# A minibinder for the ribonuclease P protein component

A histidine stands on a β-strand of the Polynucleobacter ribonuclease P protein component, in a site that also takes in neighbouring strands and a lysine- and arginine-bearing helix. All structures and outcomes here come from computation, and none has been checked by experiment.

Target: MPGPKTSHLSFHLKESIEQENSRLGLAIPKKKARRAIDRNRIKRLIRENFRKASISPNTDIVVKLNRAVGQQTRGRLREKERVAIRKQIQQHFHSSFE

Starting binder: DDEDDLLDIDIEVAGQDKSSKIDLLIWILKILFKDYLSKKLGKKKVEKFFKSLRKLVIRFADKFSPEEIIKKAMEFMVDFVKENT

Predicted structure:
Amino acid sequence: MPGPKTSHLSFHLKESIEQENSRLGLAIPKKKARRAIDRNRIKRLIRENFRKASISPNTDIVVKLNRAVGQQTRGRLREKERVAIRKQIQQHFHSSFE
Amino acid sequence: DDEDDLLDIDIEVAGQDKSSKIDLLIWILKILFKDYLSKKLGKKKVEKFFKSLRKLVIRFADKFSPEEIIKKAMEFMVDFVKENT
């Protein structure tokens, strides 16, 4: 039986000819990340990688947290979860836009 | 009350373009709501919901923040599902 994917985030991309600038939407359900500090850490990682990427101005990106974090630590984001999330974000923006 | 209507939502746009934010916000709401609504409602009712939702978002875009609009959209979704099931 193959192991489950460890992906925490889904990345949704859409292109529009009529826009001048790329846009980022961030959606983090509080049930998936219960501590505000952890939600802010995840959003900051995504924003920084979005800003650094040379994204086509006609591209919208929505990033949504789908997999809950902190389930084994009563809501606290674990280091292993943080590292996995960071790697997923970096890989998405590196491989998709440079 | 930690329901789905308590989402932590941010939108970042390079530059300042209000009409551009409306389309992105509607796109976010489709991503958030589509799978849930499809399980509760038939295809025609889901389409009707998003047509009504677009009108709501446009009406409130100048008055409310994206976070406030999403909260209102979730309240509308709950009411719509109750009235159509």
């Amino acid at each position: 039986m193959p192991g489950p994917k460890t992906s925490h985030l889904s990345f949704h991309l859409k292109e529009s000819i009529e826009q001048e600038n790329s846009r980022l939407g961030l959606a983090i359900p509080k049930k998936k990340a219960r501590r505000a500090i952890d939600r802010n850490r995840i959003k900051r990682l995504i924003r920084e990688n979005f800003r650094k990427a040379s994204i086509s101005p006609n591209t919208d990106i929505v990033v949504k947290l789908n997999r809950a974090v902190g389930q084994q630590t009563r809501g606290r984001l674990r280091e292993k979860e943080r590292v996995a999330i960071r790697k997923q974000i970096q890989q998405h923006f590196h491989s998709s836009f440079e | 009350d930690d329901e789905d209507d308590l989402l932590d939502i941010d939108i970042e746009v390079a530059g300042q373009d209000k009409s551009s934010k409306i389309d992105l916000l509607i796109w976010i709401l489709k991503i958030l709501f589509k799978d849930y609504l499809s399980k509760k409602l038939g295809k025609k009712k889901v389409e009707k919901f998003f047509k009504s939702l677009r009108k709501l978002v446009i009406r409130f875009a100048d008055k409310f923040s994206p976070e406030e609009i999403i909260k209102k959209a979730m309240e509308f979704m709950v009411d719509f599902v109750k009235e159509n099931t």

The 85-residue binder pairs its strand with a target strand and lays its second helix across the target's sheet. Each variant is compared with the template, the best design so far.

## The paired strand and its flanking helices

Problem. Should we worry that D10E might wreck binding?

Solution. No, predicted binding is about the same. Binder Asp10 pairs its backbone with target Leu26 and forms salt bridges with Lys43 and Arg47. With Glu10 the strand slides along, pairing this position with target Ile28 and bridging to Arg39 and Lys43. Either acid finds positive partners, and the template stays.

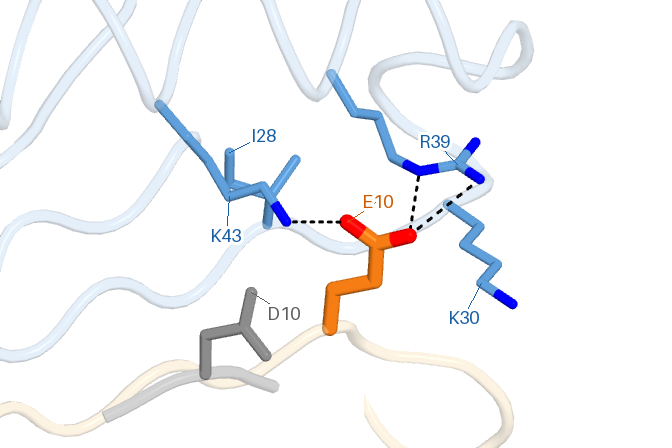
D10E near target Ile28, Lys30, Arg39 and Lys43, with the old binder laid onto the new pose, the old side chain gray, the new one orange and target residues blue. Each close-up shows one of several predicted models, with close polar atoms joined by dashes; the text goes by what most predictions agree on, which may be fewer bonds.

Problem. Say what I28L does to the interaction.

Solution. Nothing notable is predicted. Binder Ile28, in the second helix, rests on target Val62. Leucine keeps that contact and adds Gly25 as the pose shifts. Either hydrophobic shape seems to serve, and isoleucine stays.

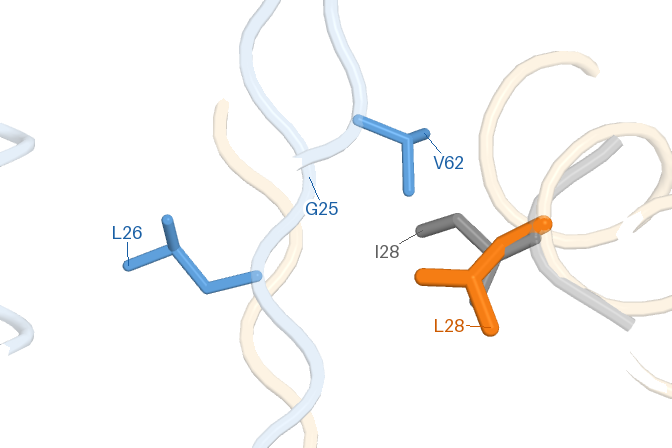
I28L with target Gly25, Leu26 and Val62.

Problem. Up, down or flat: how does I11S affect binding?

Solution. Sharply down in the prediction, with no reliable pose remaining. Ile11, in the binder's strand, only grazes target Leu24, so lost contact explains little. Perhaps its hydrophobic, β-branched side chain supports the strand or the binder's own core.

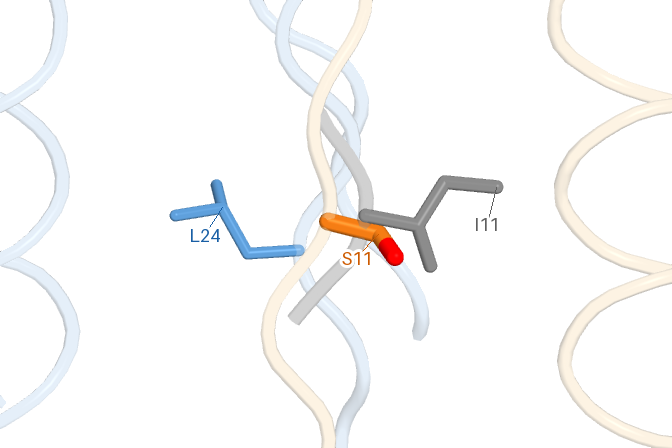
I11S with target Leu24.

Problem. Determine whether binding rises after E3K.

Solution. No, predicted binding stays flat. Position 3, in the binder's first helix, makes no lasting target contact with either charge. A few contacts change elsewhere, and the template is unchanged.

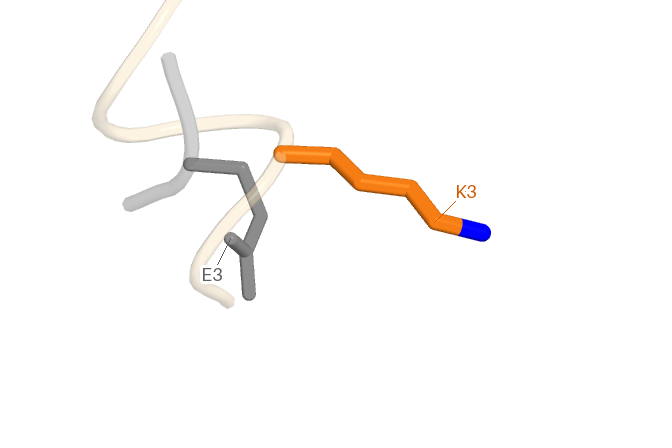
E3K, with the old binder laid onto the new pose and no target residue near enough to draw.

Problem. Could W27F weaken the interaction?

Solution. Unlikely; it is predicted to strengthen it greatly. Trp27, in the binder's second helix, lies against target His12, Lys14 and Val62. Phenylalanine keeps these and adds Leu13 and Asp60, suggesting that the smaller ring fits the sheet better.

The pose also shifts. The binder's strand slides two residues along the target, and binder Asp4 and Asp5 gain salt bridges with target Lys31 and Lys32. D10E produces a similar slide without benefit, so the slide alone probably does not explain the gain. The W27F variant becomes the template.

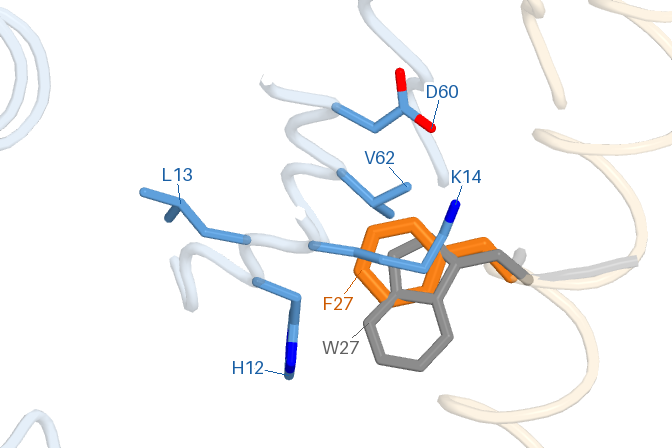
W27F with target His12, Leu13, Lys14, Asp60 and Val62.

## Along the strand and into the loop

Problem. Does the A14E variant hold the target as well as the template?

Solution. No, it is predicted to hold less well. Ala14, in the loop after the binder's strand, now nestles against target Leu24 and shares a backbone hydrogen bond with it. Glutamate loses both interactions and merely brushes Asn21, Ser22 and Phe50. A long, charged side chain probably cannot sit so close.

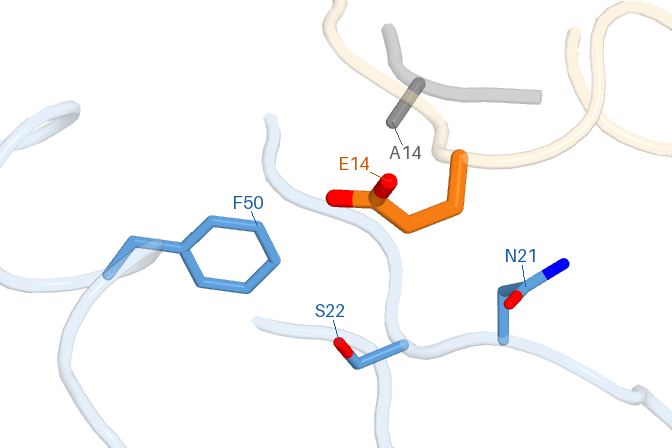
A14E near target Asn21, Ser22 and Phe50, with the old binder laid onto the new pose.

Problem. Is there reason to fear that I9P spoils binding?

Solution. Yes, predicted binding is far worse. Binder Ile9 sits against target Ala27 and Pro29, whereas proline only skims Leu26 and Lys43. The pose moves, and binder Asp4 and Asp5 lose their salt bridges. Proline has a constrained backbone and no amide hydrogen, which likely disturbs the strand.

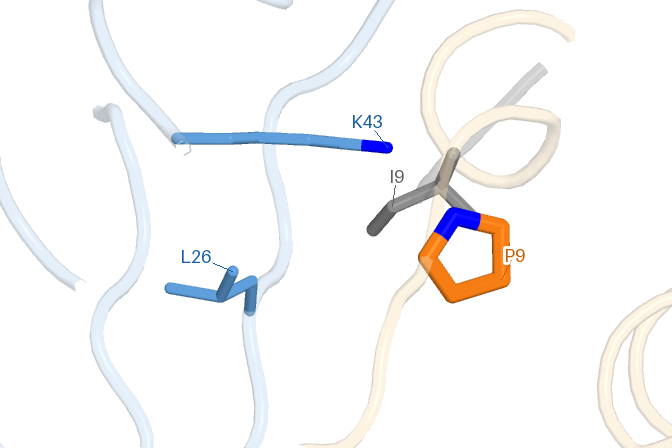
I9P near target Leu26 and Lys43, with the old binder laid onto the new pose.

Problem. Describe what E12K does to the interaction.

Solution. It loosens it greatly in the prediction. Glu12, in the binder's strand, pairs with target Leu26 and forms salt bridges with Lys43 and Arg47. Lysine loses these, and the strand slips back so that position 12 pairs with target Leu24. Repulsion from the positively charged helix is a plausible cause.

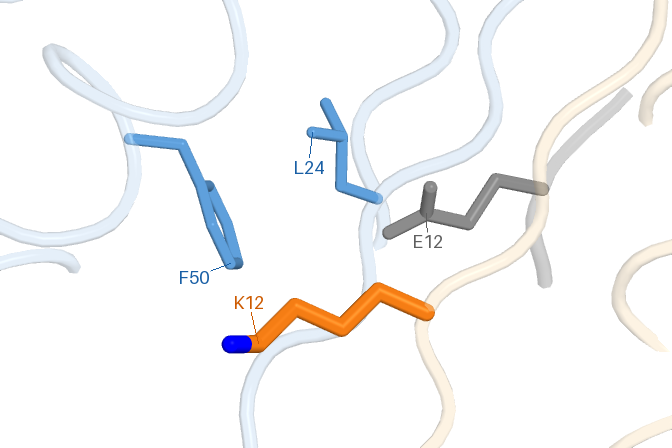
E12K near target Leu24 and Phe50, with the old binder laid onto the new pose.

## The helix over the sheet

Problem. Does F27I send binding up, down or neither?

Solution. Down, as modelled. At binder position 27, isoleucine still touches target Lys14, Asp60 and Val62 but gives up His12 and Leu13. Taken with W27F, this suggests that the patch suits a flat ring of moderate size. Phenylalanine stays.

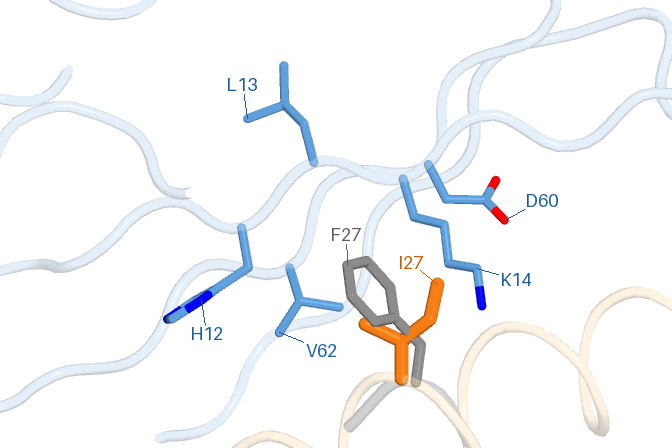
F27I with target His12, Leu13, Lys14, Asp60 and Val62.

Problem. Decide whether binding rises after I31S.

Solution. No, predicted binding falls steeply. Binder Ile31, a helical turn beyond Phe27, covers target His12 and Val62. Serine keeps His12 and gains a hydrogen bond involving the backbone with Lys64, but loses Val62, and the pose shifts. The new polar contact apparently cannot replace hydrophobic packing.

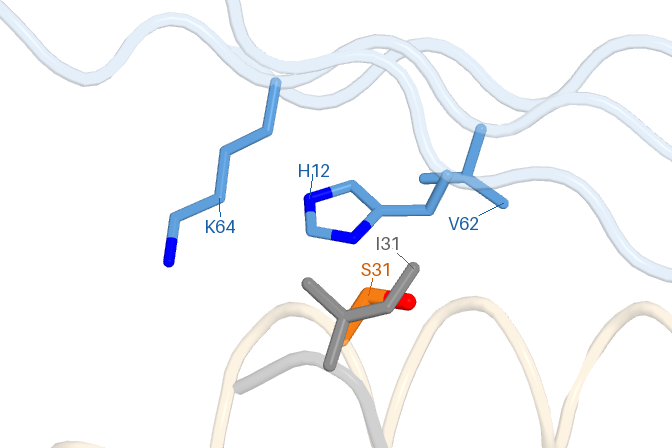
I31S with target His12, Val62 and Lys64.

## The strand and the surrounding surface

Problem. Could D10E weaken the interaction in the Phe27 template?

Solution. Unlikely; predicted binding stays similar. Here both acids at binder position 10 pair with target Ile28 and form salt bridges with Arg39 and Lys43. The extra methylene seems to be tolerated, and aspartate stays.

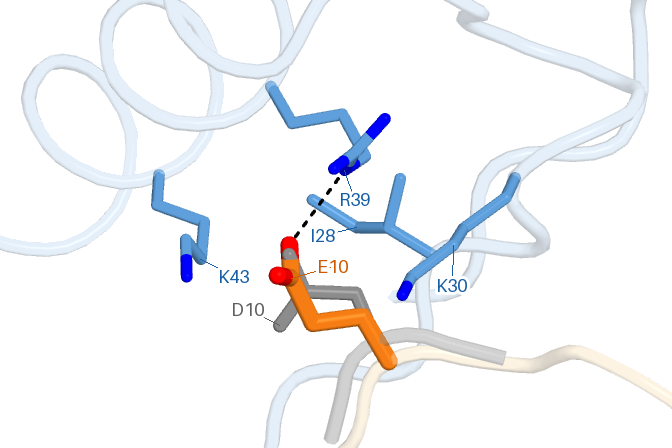
D10E with target Ile28, Lys30, Arg39 and Lys43.

Problem. Does the G15A variant keep as good a grip on the target?

Solution. Yes, and a better one is predicted. Neither residue at this binder loop position touches the target consistently. Binder Asp10 gains contact with target Lys30, but the contacts offer no clear explanation. Alanine may restrain a flexible loop. This variant, carrying W27F and G15A, becomes the template.

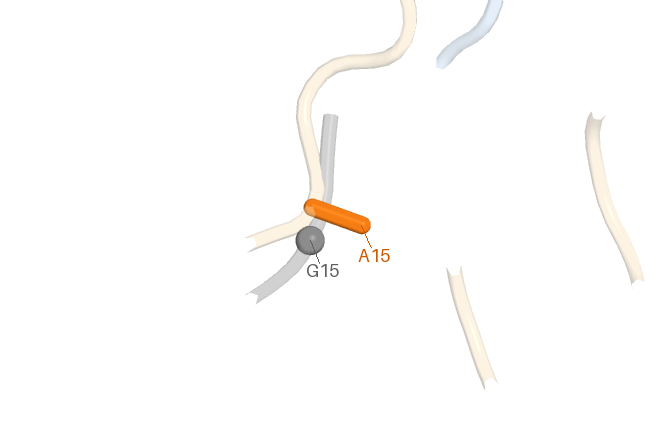
G15A, with no target residue near enough to draw.

Problem. Should we worry that E3Y might harm binding?

Solution. No, the prediction leaves binding about where it is. Like glutamate and lysine at binder position 3, tyrosine finds no stable partner on the target. Binder Asp10 loses its contact with target Lys30 at no evident cost, and the template stays.

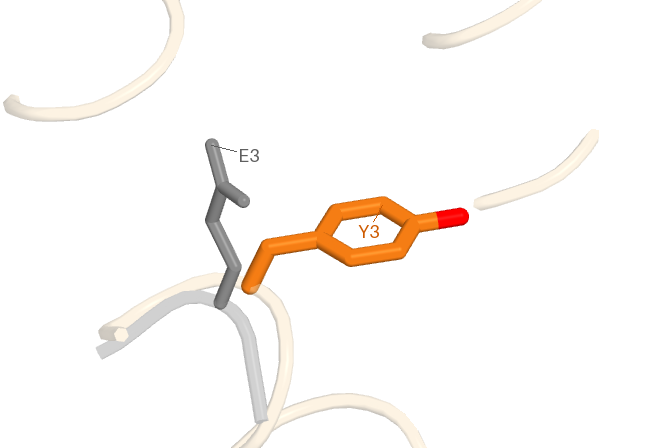
E3Y, with no target residue near enough to draw.

Problem. State what D23E does to the interaction.

Solution. Little; the interaction is predicted to hold. Asp23, in the binder's second helix, forms a salt bridge with target Arg23, which glutamate only grazes. That bridge therefore seems dispensable, though the template keeps aspartate.

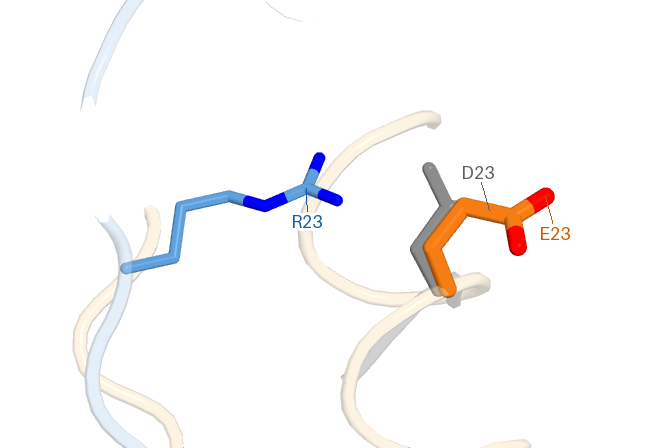
D23E with target Arg23.

Problem. Up, down or flat: what follows from D10W?

Solution. Far down in the prediction. Tryptophan at binder position 10 keeps the backbone bond to target Ile28 and leans on Leu26 and Lys43, but the salt bridges to Arg39 and Lys43 disappear. Binder Glu12 also loses its bridge to target Lys43. The bulky, largely nonpolar ring probably fits poorly among these charged side chains.

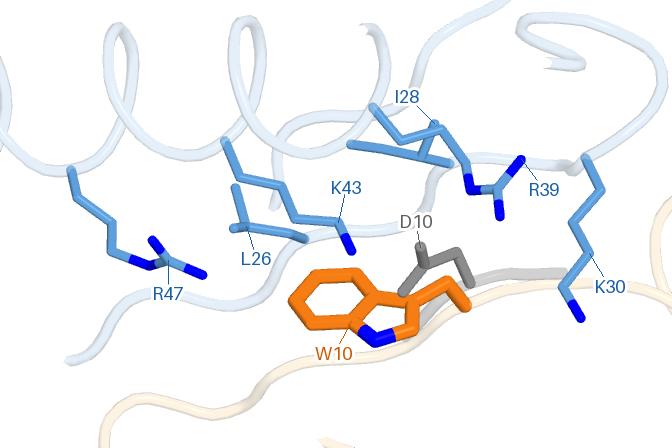
D10W with target Leu26, Ile28, Lys30, Arg39, Lys43 and Arg47.

Problem. Determine whether binding rises after D10S.

Solution. No, predicted binding stays flat, and the template stands. Binder Ser10 keeps the pairing with target Ile28 and hydrogen-bonds to Lys43. It gives up the same salt bridges as tryptophan, including the one from Glu12. Tryptophan's penalty therefore more likely reflects bulk or nonpolar character than lost charge.

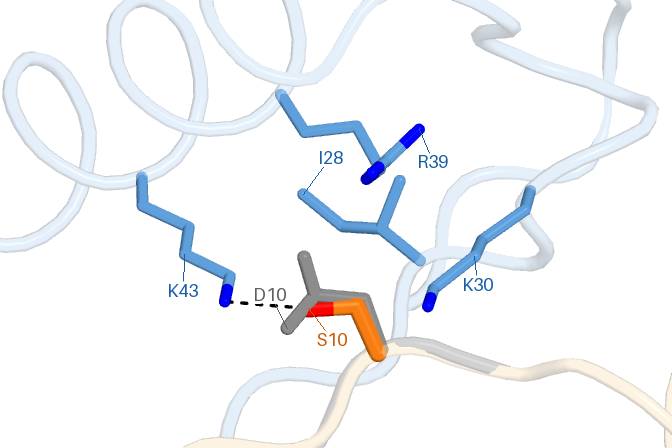
D10S with target Ile28, Lys30, Arg39 and Lys43.

## The whole interface

The best design carries W27F and G15A. It is predicted to bind far better than the starting binder, with a confidently modelled interface.

Final binder: DDEDDLLDIDIEVAAQDKSSKIDLLIFILKILFKDYLSKKLGKKKVEKFFKSLRKLVIRFADKFSPEEIIKKAMEFMVDFVKENT

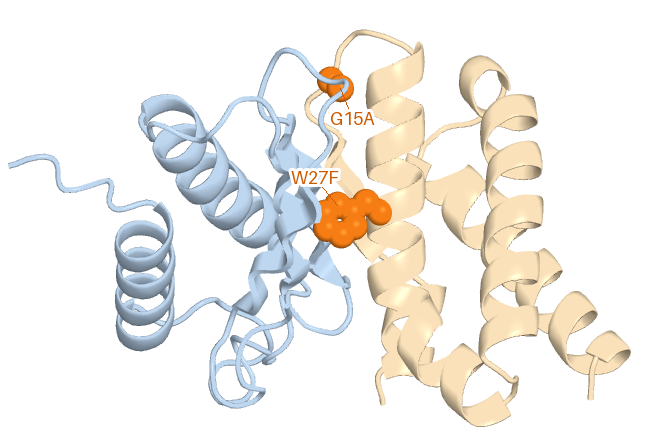
The final complex, with the target pale blue, the binder pale orange and side chains that differ from the start shown as orange spheres.

The predictions favor backbone pairing from binder positions 8, 10, 12 and 14 to target Lys30, Ile28, Leu26 and Leu24. Along this stretch they favor isoleucine at 9 and 11, an acid at 12 facing target Lys43 and Arg47, and alanine at 14 and in the loop at 15. Position 10 accepts aspartate, glutamate or serine.

Over the target's His12 and Val62, they favor phenylalanine at binder position 27 and hydrophobic support from Ile31. Isoleucine or leucine serves at 28 in the starting design, and positions 3 and 23 tolerate the changes tried.

The predictions argue against proline at 9, tryptophan at 10, serine at 11 or 31, lysine at 12, glutamate at 14, and either tryptophan or isoleucine in place of the ring of Phe27.